The target is a TIGR04076 family protein from Candidatus Bathyarchaeota.

Target sequence: MKMAKIVVTIVDGECQGGHHRIGDRFEIESVTPQGMCLGAWGSISPYVVALRCGGEFPWEEVGTRTRIHCPDPKGIILEVEKS

Starting binder sequence: SKEEKEELIEEGIDIMEEIVDYYKDELSEEDYEEIIDDLNEIREVAGRKPSKLHHLALRILWTLYYNGYISEYELFYYQDKINDILVAIILVPN

Folding the sequences together gives this model.
């Protein structure tokens, strides 16, 4: 069976730690994203797992796509999408 | 089921309320006000938008960590619990 590919894109905000920039893109298949900060990864990882397990987001207009804030209120917004 | 999702949501809320209550007397007035505002918002949105519950919970945990109230072990311990609850909320059938 084909496993889902998950695409994460930084779409807004400013990383206060200097780790990430708008437009940074990560493709997740079988490994975690290289270079992603722990706060960002912790924030998006449950959504990645849920999408890989066939879940969808009922609060979203497009159920396979959602935007997630990193935990820093002045930080980045990441878009997590099933490809 | 809907009931299972509601139980998971309440579990997440209970975890966050317990953490905040445990540390409340250690928090500065400013930190307390910010955290309690987030905690109150969790109650208002939790059934409608689990991702907002998740975001606010993590914001509280990282605020507690960044300001030195909890250890890195405590941060990841509670973050893991909240993340597991979120996955379950999404995957449990209606």

All structures and binding effects described here were predicted by computation, and none was measured.

## Trial 1: position 51

The first change, p.Ser51Pro, fell in the binder's third helix, where serine had touched the target's Tyr47 and Trp59 and hydrogen-bonded to the latter. Predicted affinity increased, and this variant became the best design so far.

Proline lay against target Trp59 and Ile68, without the hydrogen bond. Elsewhere, binder His55 gained a hydrogen bond to the backbone of target Cys70 and a contact with Pro71, while binder Ile90 reached target Tyr47. Proline is often comfortable at the start of a helix, and its nonpolar ring may have seated the binder better.

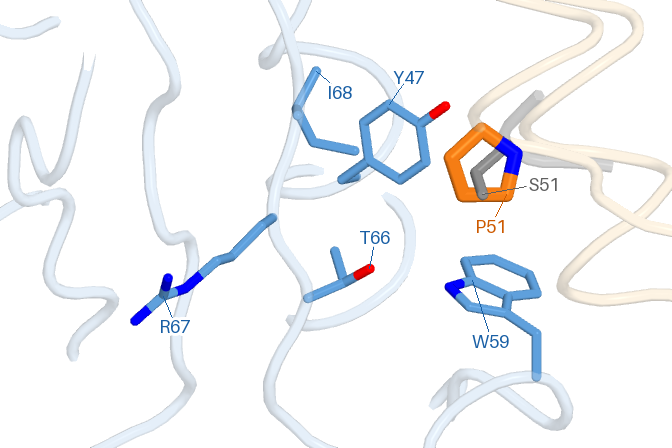
The p.Ser51Pro change near target Tyr47, Trp59 and Ile68, with the old side chain gray, the new one orange and target residues blue. Each close-up shows one of several predicted models, with close polar atoms joined by dashes; the description keeps to bonds found in a majority of the models.

## Trial 2: position 91

In the binder's fourth helix, p.Leu91Ser replaced a leucine that had rested on the target's Ala50 and Cys53. The modelled interaction got much weaker, so leucine stayed.

Serine made no lasting contact with the target. Binder Val87 also lost target Val49, and binder Ile90 lost target Phe57. A small polar group probably could not cover this hydrophobic patch, and the neighbouring packing loosened as a result.

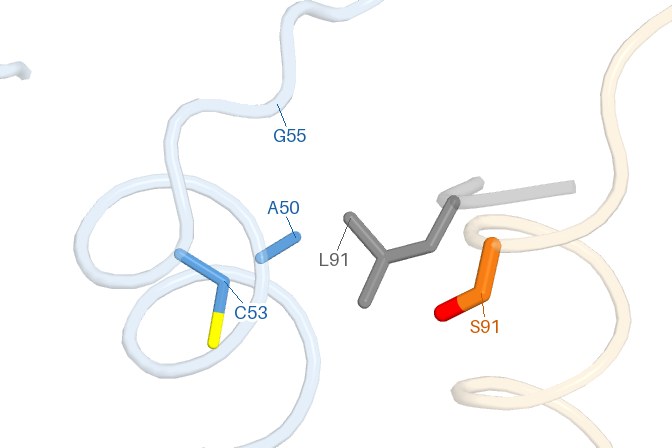
The p.Leu91Ser change beside target Ala50, Cys53 and Gly55.

## Trial 3: position 54

Binder His54, in the third helix, had touched the target's Ser43 and Tyr47 and formed a hydrogen bond with that tyrosine. The change p.His54Glu was expected to reduce affinity sharply and was discarded.

The variant could not be placed reliably on the target, so its contacts were unknown. Glutamate may have suffered both from lacking a ring and from bringing a negative charge to an uncharged surface.

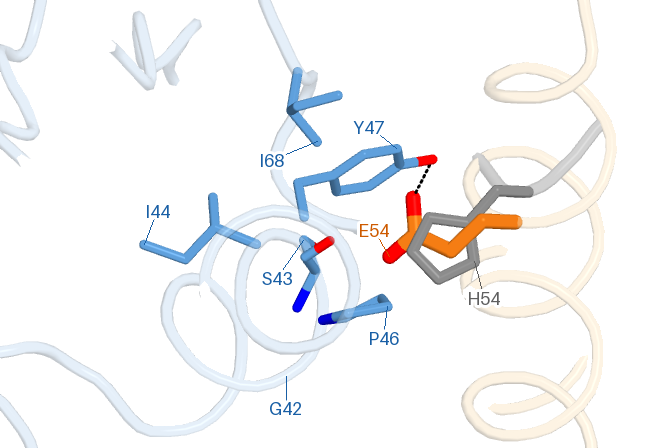
The p.His54Glu change among target Ser43, Pro46, Tyr47 and Ile68.

## Trial 4: position 54

With p.His54Tyr, a larger aromatic residue replaced the same histidine, next to target Ser43 and hydrogen-bonded to Tyr47. Predicted binding was far weaker, and histidine was retained.

Tyrosine touched target Ser43, Pro46 and Tyr47, but its hydrogen bond went to the backbone of Gly42. Binder Asn83 gained a hydrogen bond to target Ser45. However, binder Pro51 lost target Ile68, and binder His55 lost both Cys70 and Pro71 on the target. The longer side chain seemed to shift the helix, suggesting that histidine's size and bonding geometry mattered more than simply having a ring.

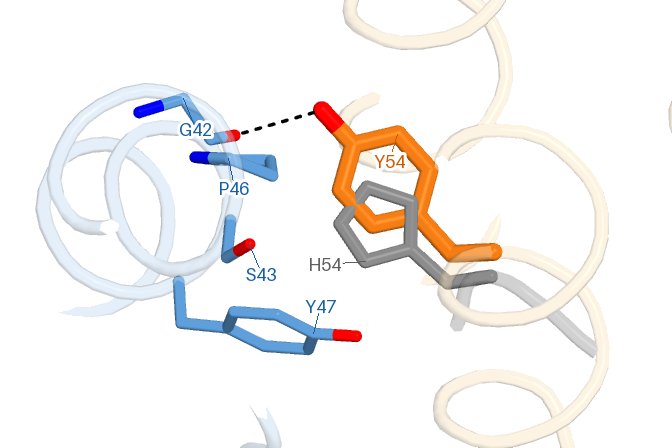
The p.His54Tyr change with target Gly42, Ser43, Pro46 and Tyr47.

## Trial 5: position 86

The change p.Leu86Phe altered a fourth-helix residue of the binder that had nestled against the target's Pro46 and Tyr47. Predicted affinity decreased, and the change was dropped.

Despite its size, phenylalanine only grazed those two residues. Binder His54 picked up target Pro46, while binder Gln79 lost target Gly42. The rigid, flat ring probably fitted this surface less closely than leucine had.

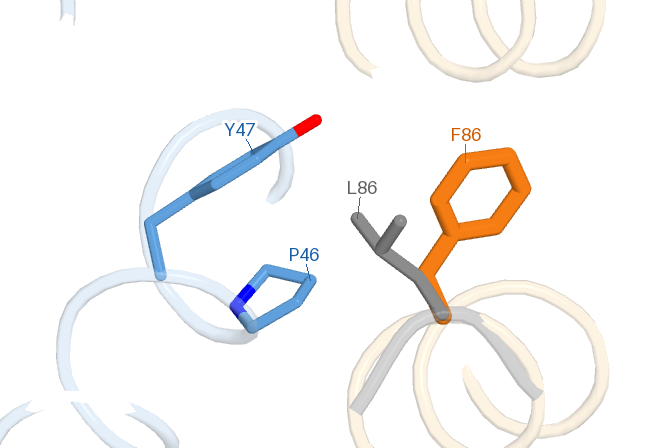
The p.Leu86Phe change next to target Pro46 and Tyr47.

## Trial 6: position 59

Arg59, in the binder's third helix, had lain against Pro73 in a target loop. Shortening it through p.Arg59Ser was predicted to be damaging, so arginine remained.

Serine lost Pro73 and merely brushed target Pro71. Since the original partner was a proline, arginine's reach and packing surface were a likelier explanation than its charge.

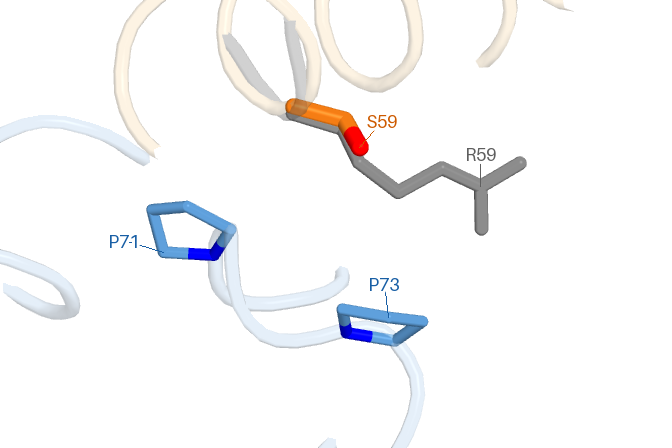
The p.Arg59Ser change near target Pro71 and Pro73.

## Trial 7: position 58

The change p.Leu58Pro lay within the binder's third helix, where leucine had contacted the target's Ser43. Predicted affinity fell steeply, and the variant was set aside.

No dependable bound arrangement emerged. Proline lacks the backbone hydrogen needed for helical bonding, so here, unlike at position 51, it probably distorted a helix carrying several interface residues. The result therefore said little about the value of leucine's own contact.

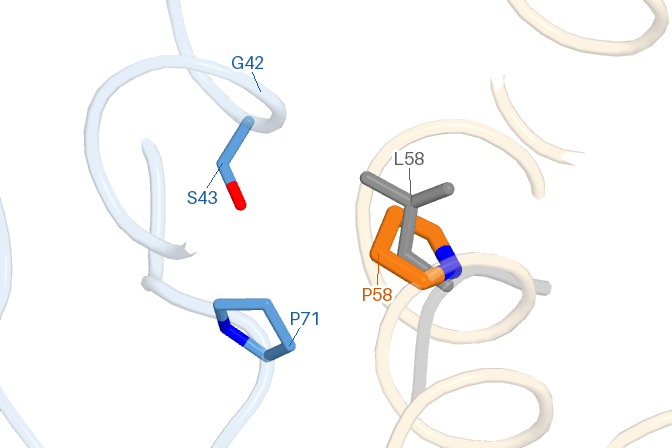
The p.Leu58Pro variant superimposed on the earlier design's pose, with target Gly42, Ser43 and Pro71.

## Trial 8: position 86

Binder Leu86, in contact with target Pro46 and Tyr47, was next exchanged through p.Leu86Met. This was predicted to be tolerated but offered no clear gain, so leucine was kept.

Methionine held both contacts and extended to target Trp59. Binder His54 gained target Pro46, and binder Pro51 lost target Ile68. A flexible nonpolar chain of similar volume apparently filled the space about equally well.

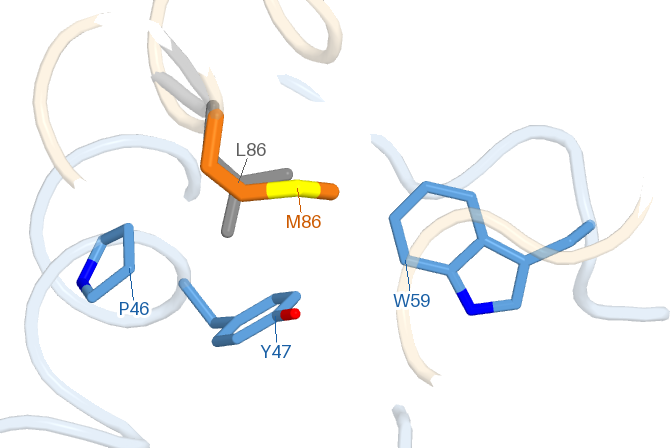
The p.Leu86Met change with target Pro46, Tyr47 and Trp59.

## Trial 9: position 90

Ile90, in the binder's fourth helix, had sat among the target's Tyr47, Ala50, Phe57 and Trp59. After p.Ile90Phe, the modelled interaction was much weaker, and isoleucine stayed in place.

The prediction gave no trustworthy position for the binder. Although the site was lined with aromatic residues, it may have been too tight to admit another ring.

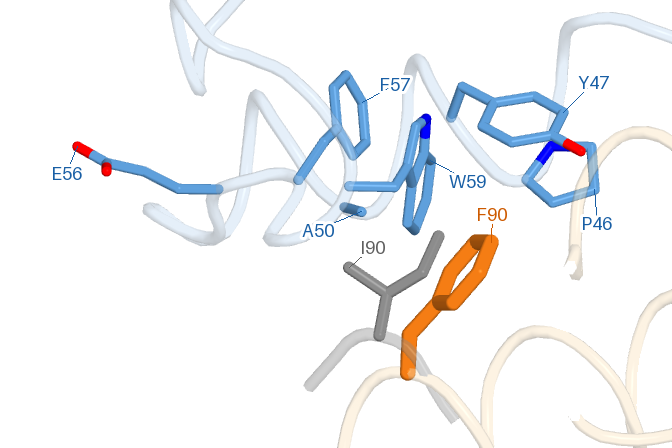
The p.Ile90Phe change amid target Tyr47, Ala50, Phe57 and Trp59.

## Trial 10: position 55

The change p.His55Tyr replaced a third-helix histidine of the binder that had touched target His69 and Pro71 and hydrogen-bonded to the backbone of Cys70. It was expected to enhance affinity and was carried forward with Pro51 in the best design so far.

Tyrosine lay along all three target residues, without that hydrogen bond. Its broader ring probably covered this stretch well enough to outweigh the lost polar interaction.

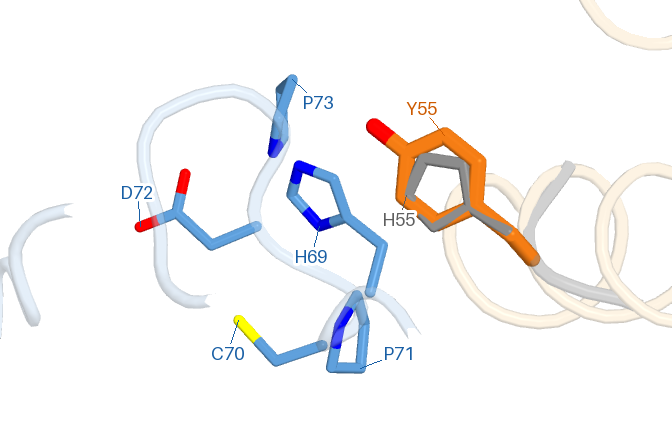
The p.His55Tyr change alongside target His69, Cys70 and Pro71.

## Trial 11: position 86

The change p.Leu86Ser put a small polar residue where the binder's leucine had met target Pro46 and Tyr47. Predicted binding was weaker, and the change was not adopted.

Serine touched only Pro46. As with phenylalanine, binder His54 gained target Pro46 and binder Gln79 lost target Gly42. Serine was probably too short to supply the nonpolar surface that had covered Tyr47.

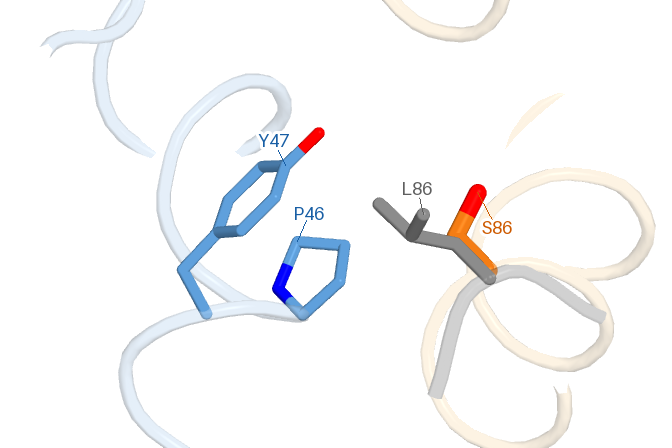
The p.Leu86Ser change beside target Pro46 and Tyr47.

## Trial 12: position 86

Through p.Leu86Ile, the binder's leucine facing target Pro46 and Tyr47 gave way to its isomer. Predicted affinity was essentially unchanged, so the design kept leucine.

Isoleucine preserved both contacts. Binder His54 again reached target Pro46, as it had with every replacement here, so that contact did not distinguish the outcomes. Together, these variants suggested a preference for a medium-sized, nonaromatic hydrophobic residue, with some freedom in branching.

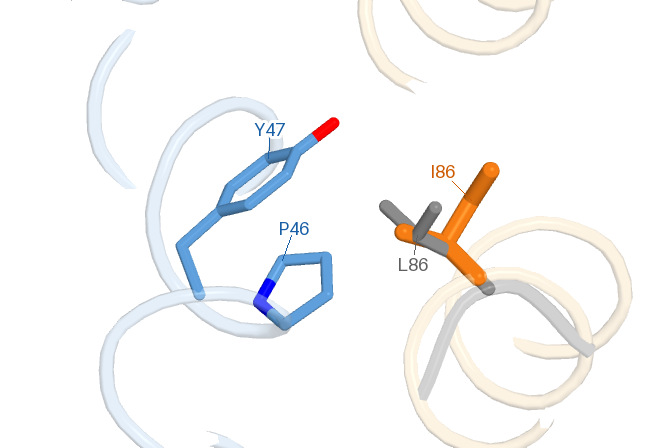
The p.Leu86Ile change against target Pro46 and Tyr47.

## Trial 13: position 90

The change p.Ile90Thr made a smaller, more polar residue of the binder isoleucine surrounded by target Tyr47, Ala50, Phe57 and Trp59. The modelled interaction got weaker, and threonine was rejected.

It retained Ala50, Phe57 and Trp59 but lost Tyr47. Threonine branches like isoleucine, yet it probably underfilled the site and placed a hydroxyl in nonpolar surroundings. Given the phenylalanine result, the site appeared to demand a close match in size.

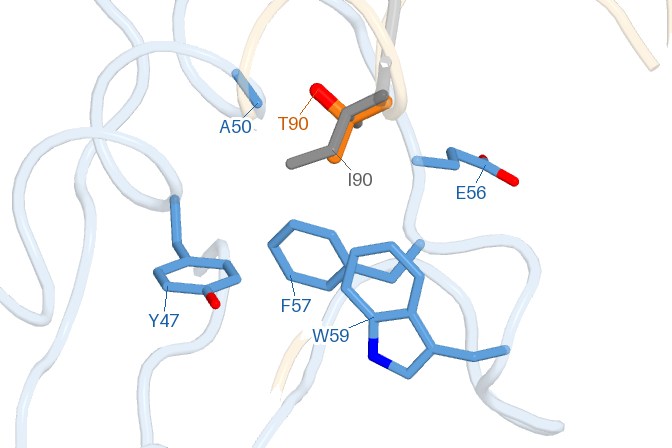
The p.Ile90Thr change among target Tyr47, Ala50, Phe57 and Trp59.

## Trial 14: position 49

Lys49, in a binder loop, had touched target Trp59 in the starting design but had no consistent target contact in the best design so far. The change p.Lys49Tyr left predicted binding about the same and was not carried forward.

Tyrosine did reach target Trp59. An added contact from a loop at the rim of the interface may simply have contributed little.

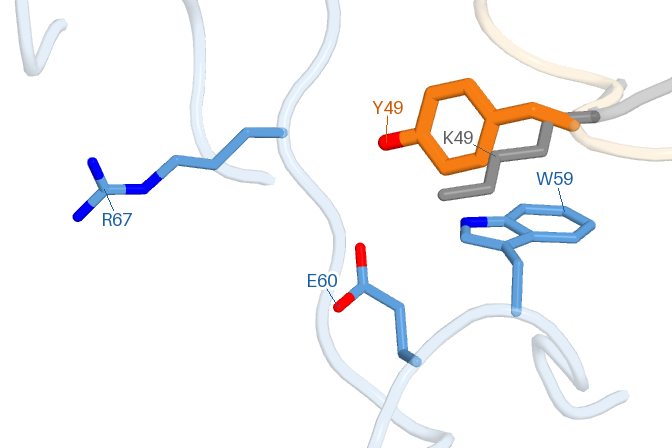
The p.Lys49Tyr change near target Trp59, Glu60 and Arg67.

## Trial 15: position 55

Binder Tyr55 had covered the target's His69, Cys70 and Pro71. With p.Tyr55Arg, predicted affinity decreased, so tyrosine remained.

Arginine kept only His69, and no pairing with the nearby target Asp72 appeared. Its long, flexible chain presumably could not reproduce the ring's broad contact.

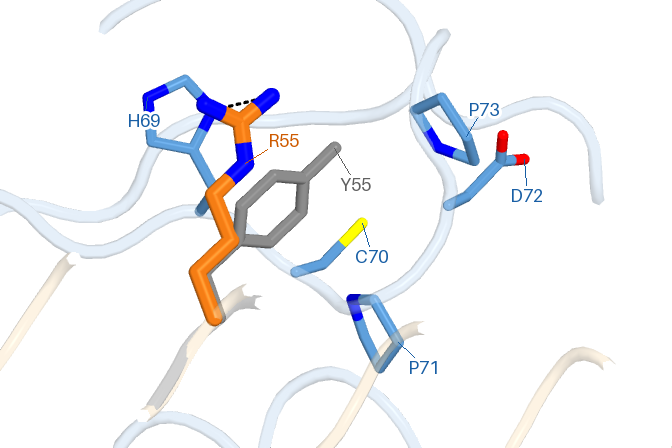
The p.Tyr55Arg change with target His69, Cys70, Pro71 and Asp72.

## Trial 16: position 55

The change p.Tyr55Leu substituted an aliphatic side chain for the binder ring lying over target His69, Cys70 and Pro71. It was expected to reduce affinity and was not kept.

Leucine, like arginine, touched only His69, so hydrophobicity alone seemed insufficient. Both ring-bearing residues, histidine and tyrosine, had been able to reach Cys70 and Pro71.

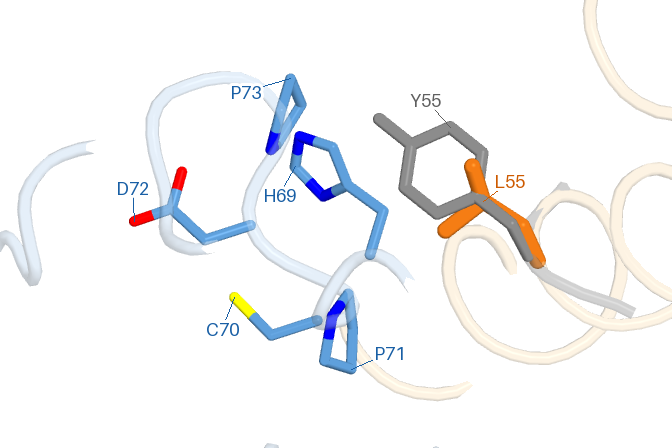
The p.Tyr55Leu change alongside target His69, Cys70 and Pro71.

## The resulting design

The best design overall carried p.Ser51Pro + p.His55Tyr. Its predicted binding was stronger than that of the starting design, and its interface was modelled with confidence.

Final binder sequence: SKEEKEELIEEGIDIMEEIVDYYKDELSEEDYEEIIDDLNEIREVAGRKPPKLHYLALRILWTLYYNGYISEYELFYYQDKINDILVAIILVPN

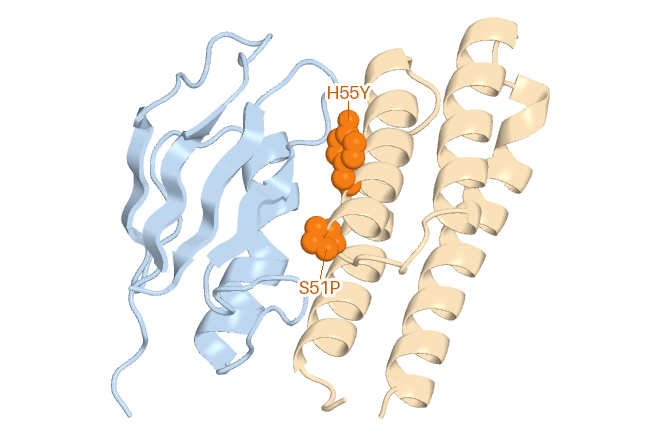
The whole final complex, with the target pale blue, the binder pale orange and the side chains that differ from the start as orange spheres.

## What the target wants from a binder

The predictions favored close, largely nonpolar packing by two binder helices. In the third helix, they favored proline at 51 against target Trp59, histidine at 54 hydrogen-bonded to target Tyr47, tyrosine at 55 across target His69 to Pro71, and a long residue such as arginine at 59 reaching target Pro73. In the fourth, they favored leucine, isoleucine or methionine at 86 over target Pro46 and Tyr47, isoleucine at 90 in the aromatic-lined site, and leucine at 91 against target Ala50 and Cys53.

Binder Pro50, Trp62, Phe76, Gln79, Asn83 and Val87 also contacted the target, Asn83 through a hydrogen bond to the backbone of target Gly42, but their preferences went untested.

The predictions argued against small polar residues at binder positions 59, 86, 90 and 91, phenylalanine at 86 or 90, glutamate or tyrosine at 54, arginine or leucine at 55, and proline within the helix at 58. Extra contacts were favored only where the side chain also appeared to fit the surface.